Engineer: The target is a single-stranded DNA-binding protein from Erysipelotrichaceae: MINYMMLEGRLINDPQPIKLEKNLKLQFQLEFNYFGNKTGVINCSVWNEKAKELTYLEKGMKIVAAGSLVPLEWDNKKTGLKSHGHEFRITDARKID

The starting binder is a nanobody, numbered sequentially along its chain: QVQLQESGGGLVQAGGSLRLSCVASGRYAGIKDVVWFRQAPGKERKFVAAIVGDRTNYAESVKGRFTISRDNAKNTVHLQMNSLKPEDTAVYYCHSENFYLKTEYWGKGTQVTVSS

The two are predicted to dock like this:
Amino acid sequence: MINYMMLEGRLINDPQPIKLEKNLKLQFQLEFNYFGNKTGVINCSVWNEKAKELTYLEKGMKIVAAGSLVPLEWDNKKTGLKSHGHEFRITDARKID
Amino acid sequence: QVQLQESGGGLVQAGGSLRLSCVASGRYAGIKDVVWFRQAPGKERKFVAAIVGDRTNYAESVKGRFTISRDNAKNTVHLQMNSLKPEDTAVYYCHSENFYLKTEYWGKGTQVTVSS
Repeated sequence: MINYMMLEGRLINDPQPIKLEKNLKLQFQLEFNYFGNKTGVINCSVWNEKAKELTYLEKGMKIVAAGSLVPLEWDNKKTGLKSHGHEFRITDARKID
Repeated sequence: QVQLQESGGGLVQAGGSLRLSCVASGRYAGIKDVVWFRQAPGKERKFVAAIVGDRTNYAESVKGRFTISRDNAKNTVHLQMNSLKPEDTAVYYCHSENFYLKTEYWGKGTQVTVSS
């Protein structure tokens, strides 16, 4: 089974670092295009060594990123139901101009 | 960002029906999880109904009378309110959130008034 994704996108927010015990997580959202002129947004995470390398990223910067799609679930107190989502877990990325 | 707009409120007699709509707009305006809340004068906002995918949840006080539904093609959620009672009088708000960024979106609300 292959779980590999590559997107060119633009950061719509500054990355948020989160320290989790022995791990560092960097979170942000990427805006990307599909069907030519439509735009989407995907949640992204980067971990540990790669997160440290990418802390220089800022809102508005464009990157090419590669990684995998990871499903998320959580209990949502406001709905009383289980919520579902996804994140793009980035393992490699490069700023582009 | 996402903007939510409610519509469909108004004045109705007890036993009547209203259909509320919540439309999402903005740059990334896909809505996923939507909650309707209502707030009577001088009271806290209270949960009314929620829709998450195909699943729904209702406050006990509205079960069997209200139905929440979704039209993904129009990016709209509806709340069909039947057998209305004066106790249903409130401002109704639709709400959604981005869990990852801890960002909440609220509409401006629509007034529902049920007369005896």

Analyst: All structures and binding effects here are computed, not measured in a laboratory.

Engineer: Is it true that F99P+Y100F would leave predicted binding unaffected?

Analyst: No, predicted binding drops sharply. In the parent sequence, Phe99 in CDR3 rests against the target's Trp74, while Tyr100 touches its Gln27, Asn43 and Leu72 and hydrogen-bonds to its Glu87. The mutant has no reliable placement on the target, so the edits' effects can't be separated.

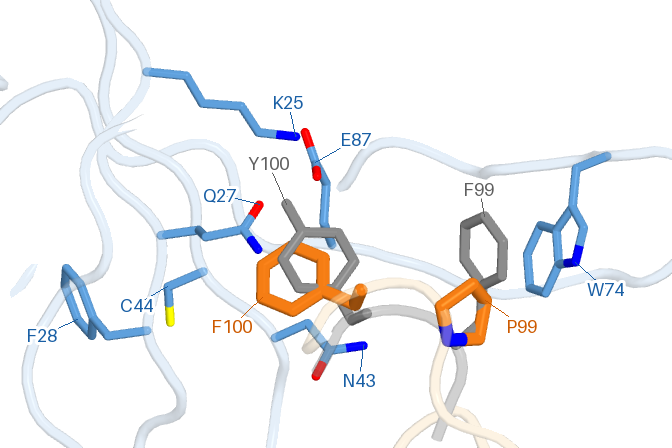
F99P+Y100F near the target's Gln27, Asn43, Trp74 and Glu87, with old side chains gray, new ones orange and target residues blue. Throughout, dashed lines are the polar contacts of just the one model drawn; only those that persist from model to model count as bonds in the text.

Engineer: Is F99D expected to be deleterious to binding?

Analyst: Yes, it is predicted to be deleterious. Asp99 still touches the target's Trp74, but a small charged group is probably a poorer partner for that broad ring. The binder's Tyr100 also loses its hydrogen bond to the target's Glu87.

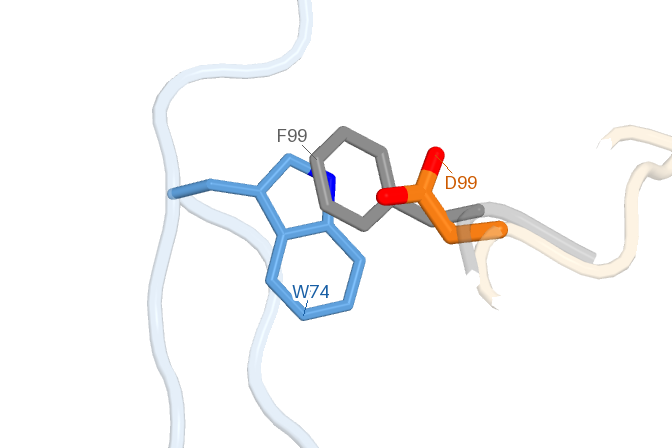
F99D beside the target's Trp74.

Engineer: What verdict would you give L101V?

Analyst: Neutral; predicted binding is about flat. The shorter CDR3 side chain keeps the target's Gln29 but no longer reaches Asn13. Meanwhile the binder's Tyr100 gains a backbone hydrogen bond to the target's Gln27, which may compensate. The parent sequence keeps Leu101.

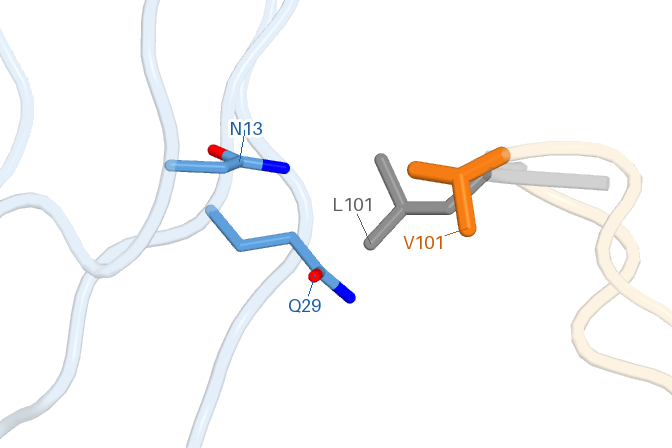
L101V with the target's Asn13 and Gln29.

Engineer: What does F99M+Y100F do to predicted affinity?

Analyst: It lowers it in the model. Met99 stays against the target's Trp74. Phe100 lies along the target's Gln27, Phe28, Gln29, Asn43 and Cys44, with a backbone hydrogen bond to Gln27, but leaves Leu72 and Glu87. Losing the hydroxyl that bonded to Glu87 may hurt, as may losing the ring at 99.

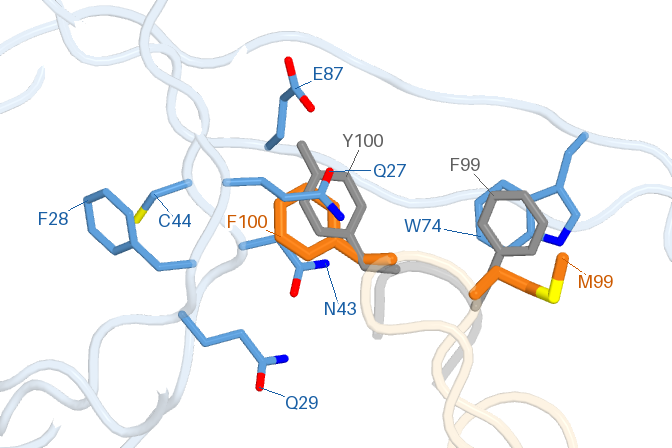
F99M+Y100F among the target's Gln27, Asn43, Trp74 and Glu87.

Engineer: Would F99P alone leave predicted binding unaffected?

Analyst: No, computed binding falls steeply, and no dependable complex emerges. Proline removes the ring that met the target's Trp74 and restricts the backbone, which may distort CDR3. This edit alone is enough to reproduce the first mutant's large loss.

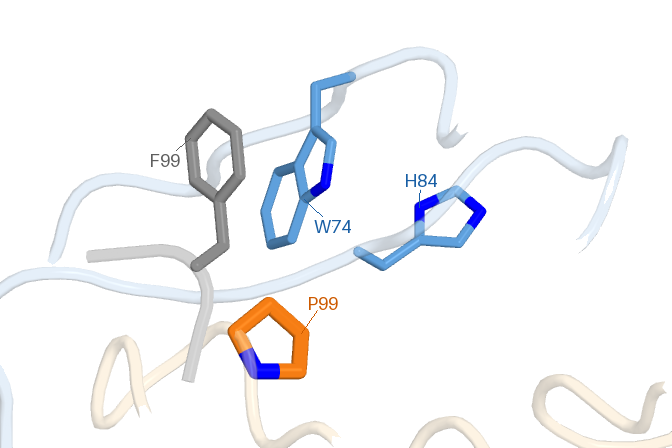
F99P laid onto the parent sequence's pose, near the target's Trp74 and His84.

Engineer: Is Y28H+F99W deleterious in the predictions?

Analyst: No, it is predicted to be advantageous, and becomes the parent sequence. In CDR1, His28 keeps tyrosine's hydrogen bond to the target's Glu31 and its contact with Val41, trading Ile12 for Thr39. Trp99 offers the target's Trp74 a larger ring, and the binder's Tyr100 gains contact and a hydrogen bond with the target's Cys44. Either edit could be responsible.

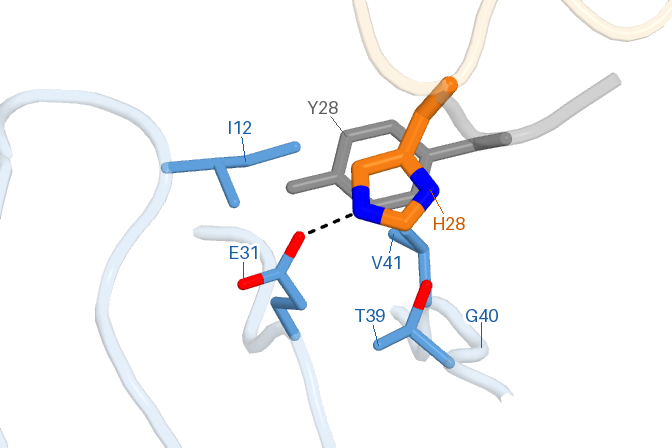
Y28H with the target's Ile12, Glu31, Thr39 and Val41.

Engineer: What is your verdict on R55E+W99P?

Analyst: Very unfavourable; predicted binding goes far down. The parent sequence has Arg55 in CDR2 hydrogen-bonded to the backbone of the target's Lys82, and Trp99 against the target's Trp74. The mutant can't be placed with confidence. Proline at 99 could account for that, so we learn little about the charge reversal.

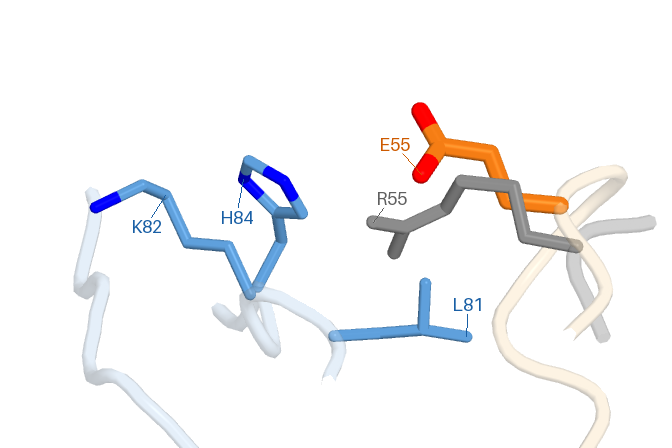
R55E near the target's Leu81, Lys82 and His84.

Engineer: What does W99M do to modelled affinity?

Analyst: It lowers predicted affinity. Met99 still meets the target's Trp74, so being hydrophobic and in contact seems insufficient. A flexible chain probably covers that ring less well than a flat, rigid tryptophan.

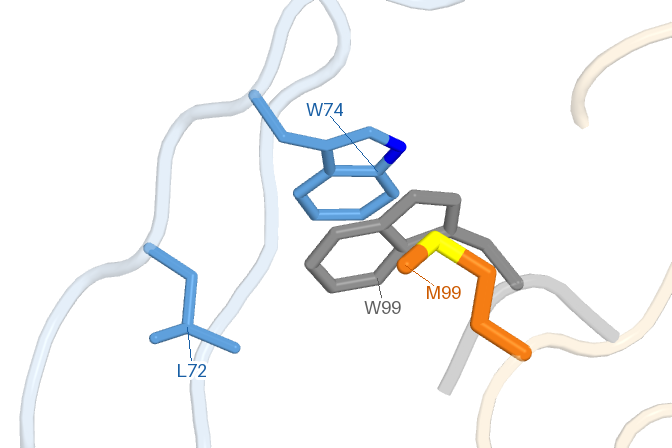
W99M beside the target's Leu72 and Trp74.

Engineer: Is it true that L101M would leave predicted binding unchanged?

Analyst: No, predicted binding rises, and Met101 joins the parent sequence. It retains leucine's contacts with the target's Asn13 and Gln29 and adds Gln27 and Phe28. A longer, unbranched chain seems able to settle further along this strand than leucine or valine.

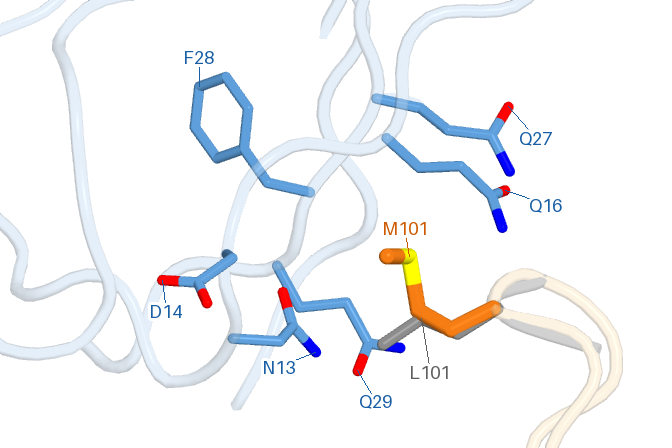
L101M with the target's Asn13, Gln27, Phe28 and Gln29.

Engineer: Is W99H expected to be deleterious?

Analyst: Yes, computed binding weakens. His99 touches the target's Trp74 and even adds a hydrogen bond to it, while the binder's Met101 loses the target's Asn13. I infer that broad ring surface matters more here than an extra polar contact.

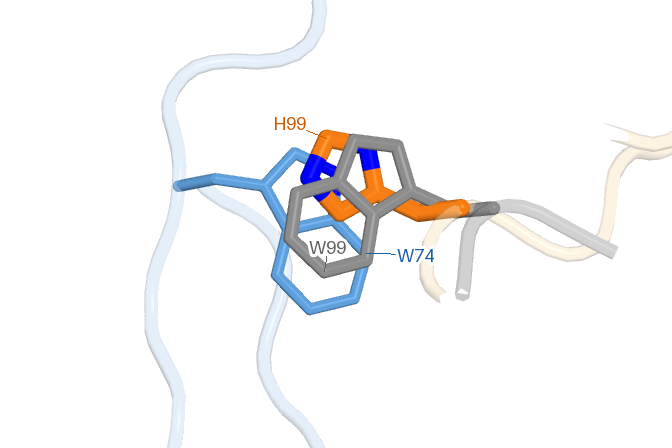
W99H beside the target's Trp74.

Engineer: How would you judge E97R+Y100I?

Analyst: Strongly unfavourable in the predictions. Glu97 in CDR3 only grazes the target's Asn76 and Lys78, and Arg97 finds no lasting partner, perhaps repelled by the lysine. Ile100 still touches the target's Asn43, Leu72 and Glu87 and adds Trp74 and His86, but loses tyrosine's hydrogen bonds to Gln27, Cys44 and Glu87. The binder shifts, pulling its His28 off the target's Glu31 and Val41. Neither edit can be singled out.

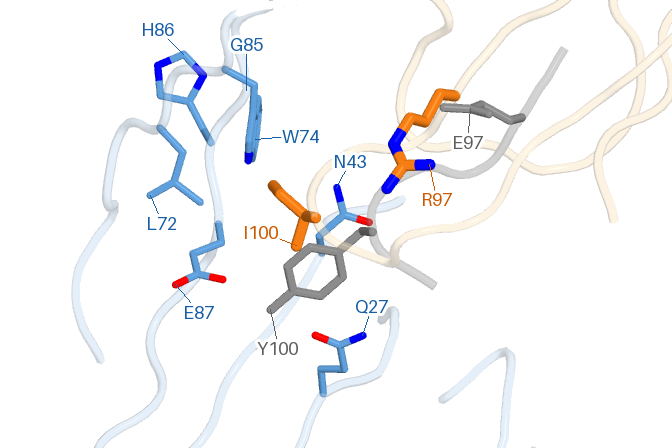
E97R+Y100I among the target's Gln27, Asn43, Leu72, Trp74 and Glu87.

Engineer: What does Y100D+E104I do to predicted affinity?

Analyst: It lowers it greatly in the model, leaving no trustworthy arrangement to inspect. Isoleucine can't make the salt bridge that Glu104 in CDR3 forms with the target's Lys78, and Asp100 puts a negative charge where tyrosine bonded to the target's acidic Glu87. Both are plausible causes.

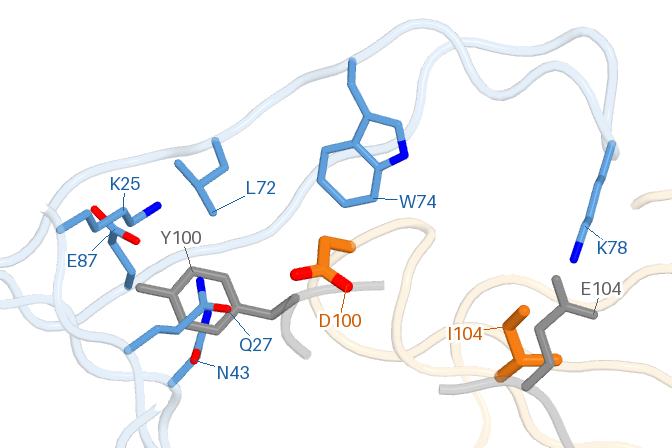
Y100D+E104I near the target's Gln27, Asn43, Lys78 and Glu87.

Engineer: Would Y100T leave modelled binding unaffected?

Analyst: No, predicted binding plunges, and the binder's position becomes uncertain. Threonine has a hydroxyl, but is probably too short to span the target's Gln27, Asn43, Cys44, Leu72 and Glu87 as tyrosine does. As a single edit, it points to Tyr100 as an anchor.

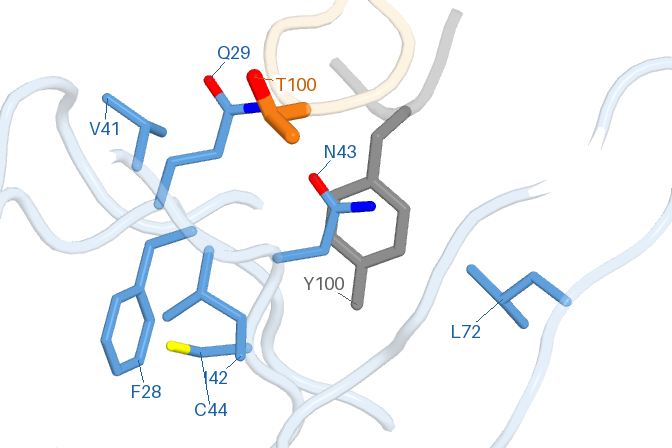
Y100T laid onto the parent sequence's pose, near the target's Asn43, Cys44 and Leu72.

Engineer: Is D33E+R55K deleterious to predicted binding?

Analyst: No, it is computed to be advantageous, and both edits enter the parent sequence. In CDR1, the longer Glu33 keeps aspartate's hydrogen bond to the target's Ser83 and adds one to Asn76. Lys55 gives up arginine's bond to the target's Lys82 backbone and leans on Leu81. The binder's Glu97 gains a salt bridge to the target's Lys78, while its Val35 loses touch with that lysine. The added polar contacts may explain the gain, but neither edit appears alone.

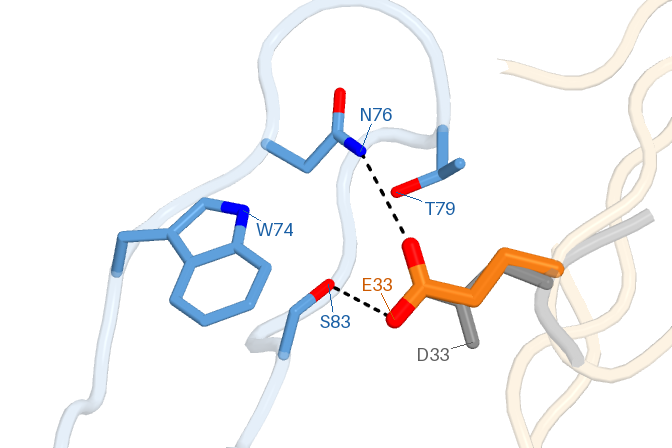
D33E with the target's Trp74, Asn76, Thr79 and Ser83.

Engineer: What verdict would you give V35T+N57Q?

Analyst: Very unfavourable; modelled binding falls a long way. Thr35 in CDR1 touches the target's Thr79, as valine does. Gln57 in CDR2 stays against the target's Leu81 but loses asparagine's hydrogen bond to the Thr79 backbone. The binder's Val52 also leaves Thr79, and its Phe37 meets the target's Lys78. This loop of the target seems to sit differently, through either edit or both.

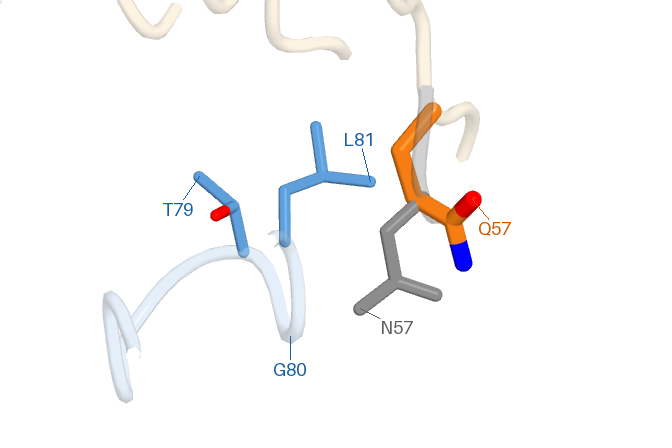
N57Q, from V35T+N57Q, beside the target's Thr79, Gly80 and Leu81.

Engineer: What does N57Q alone do to predicted affinity?

Analyst: It cuts predicted affinity sharply. Gln57 again touches the target's Leu81 without the bond to Thr79. The binder's Val35 loses Thr79, and its Phe37 picks up the target's Lys78. One extra methylene appears enough to upset the fit, so the previous loss needn't involve V35T.

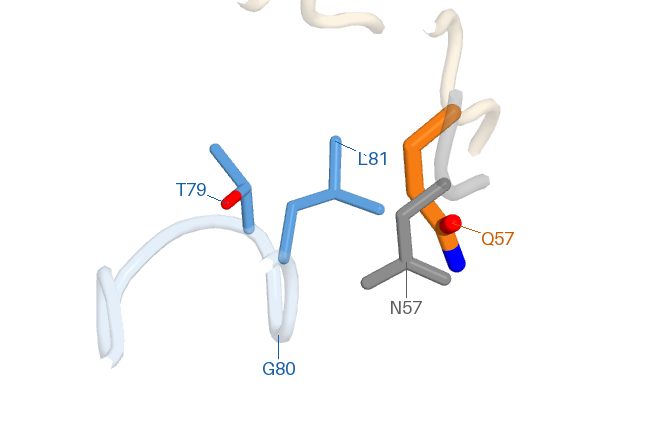
N57Q beside the target's Thr79, Gly80 and Leu81.

Engineer: Is it true that N57Q+N98D would leave predicted binding unaffected?

Analyst: No, computed binding drops heavily. Asp98 in CDR3 keeps asparagine's hydrogen bond to the target's Gln29. Here Gln57 does bond to the target's Thr79 backbone, but leaves Leu81. CDR1 rearranges too: His28 loses the target's Glu31 and Val41, while the binder's Arg27 settles against Ile12 and Glu31, and its Ala29 against Val41. So a missing bond to Thr79 can't explain every glutamine mutant. More likely, only the shorter asparagine suits Thr79 and Leu81 at once. Asp98's own effect is unclear.

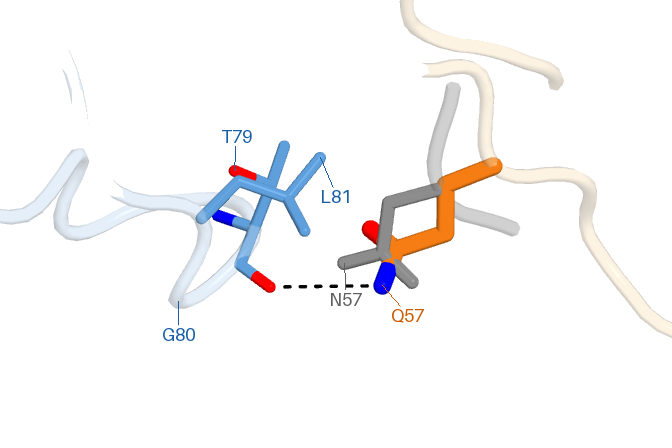
N57Q, from N57Q+N98D, with the target's Thr79, Gly80 and Leu81.

Engineer: Is V35F expected to be deleterious?

Analyst: Yes, severely so in the predictions. Phe35 reaches the target's Asn76 and Lys78 as well as valine's partner, Thr79. But the binder's Val52 loses Thr79, and its His95 swaps close packing against Lys78 for a hydrogen bond. The ring probably crowds the space this target loop occupies.

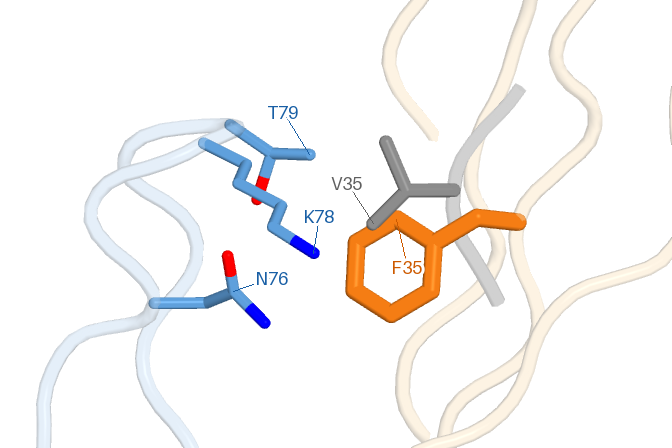
V35F with the target's Asn76, Lys78 and Thr79.

Engineer: What is your verdict on H28I+W99T?

Analyst: Strongly unfavourable; predicted binding goes far down. Ile28 can't form histidine's hydrogen bond to the target's Glu31, and it keeps no consistent contact, even with Val41. Thr99 still touches the target's Trp74, with much less surface than tryptophan. Both may contribute.

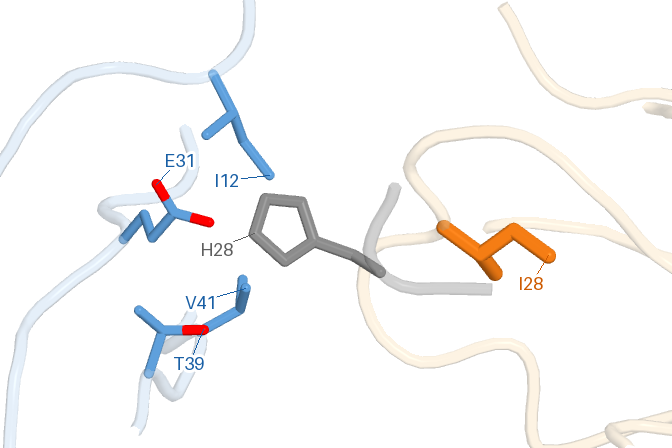
H28I near the target's Ile12, Glu31, Thr39 and Val41.

Engineer: Which design is best overall, and what does this target want from a binder?

Analyst: The best carries Y28H+D33E+R55K+F99W+L101M. It is predicted to bind far better than the start, with moderate confidence in the modelled interface. Its sequence is: QVQLQESGGGLVQAGGSLRLSCVASGRHAGIKEVVWFRQAPGKERKFVAAIVGDKTNYAESVKGRFTISRDNAKNTVHLQMNSLKPEDTAVYYCHSENWYMKTEYWGKGTQVTVSS

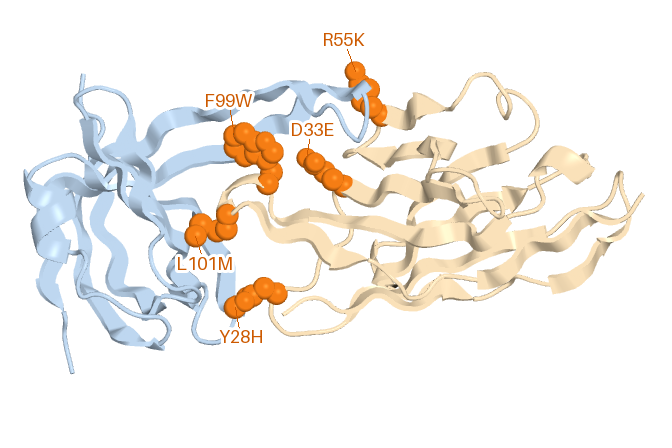
The whole final complex, with the target pale blue, the binder pale orange and side chains that differ from the start as orange spheres.

Analyst: In CDR3, the predictions favour a large aromatic at 99 against the target's Trp74, and tyrosine at 100, which bridges the target's strands and hydrogen-bonds to Gln27, Cys44 and Glu87. At 101 they favour a long, flexible methionine lying across the target's Asn13 and Gln27 to Gln29.

Around the target's Lys78 to Leu81, they favour a snug fit, with compact Val35 and Val52 against Thr79 and Asn57 bonded to its backbone. The best design also pairs acidic Glu97 and Glu104 with the target's Lys78, Glu33 with its Asn76 and Ser83, and Arg27 and His28 with its Glu31, though no single edit establishes their individual worth.

The predictions argue against proline or smaller side chains at 99, giving up tyrosine at 100, a bulky ring at 35 and glutamine at 57. An added contact is not enough if it disturbs its neighbours.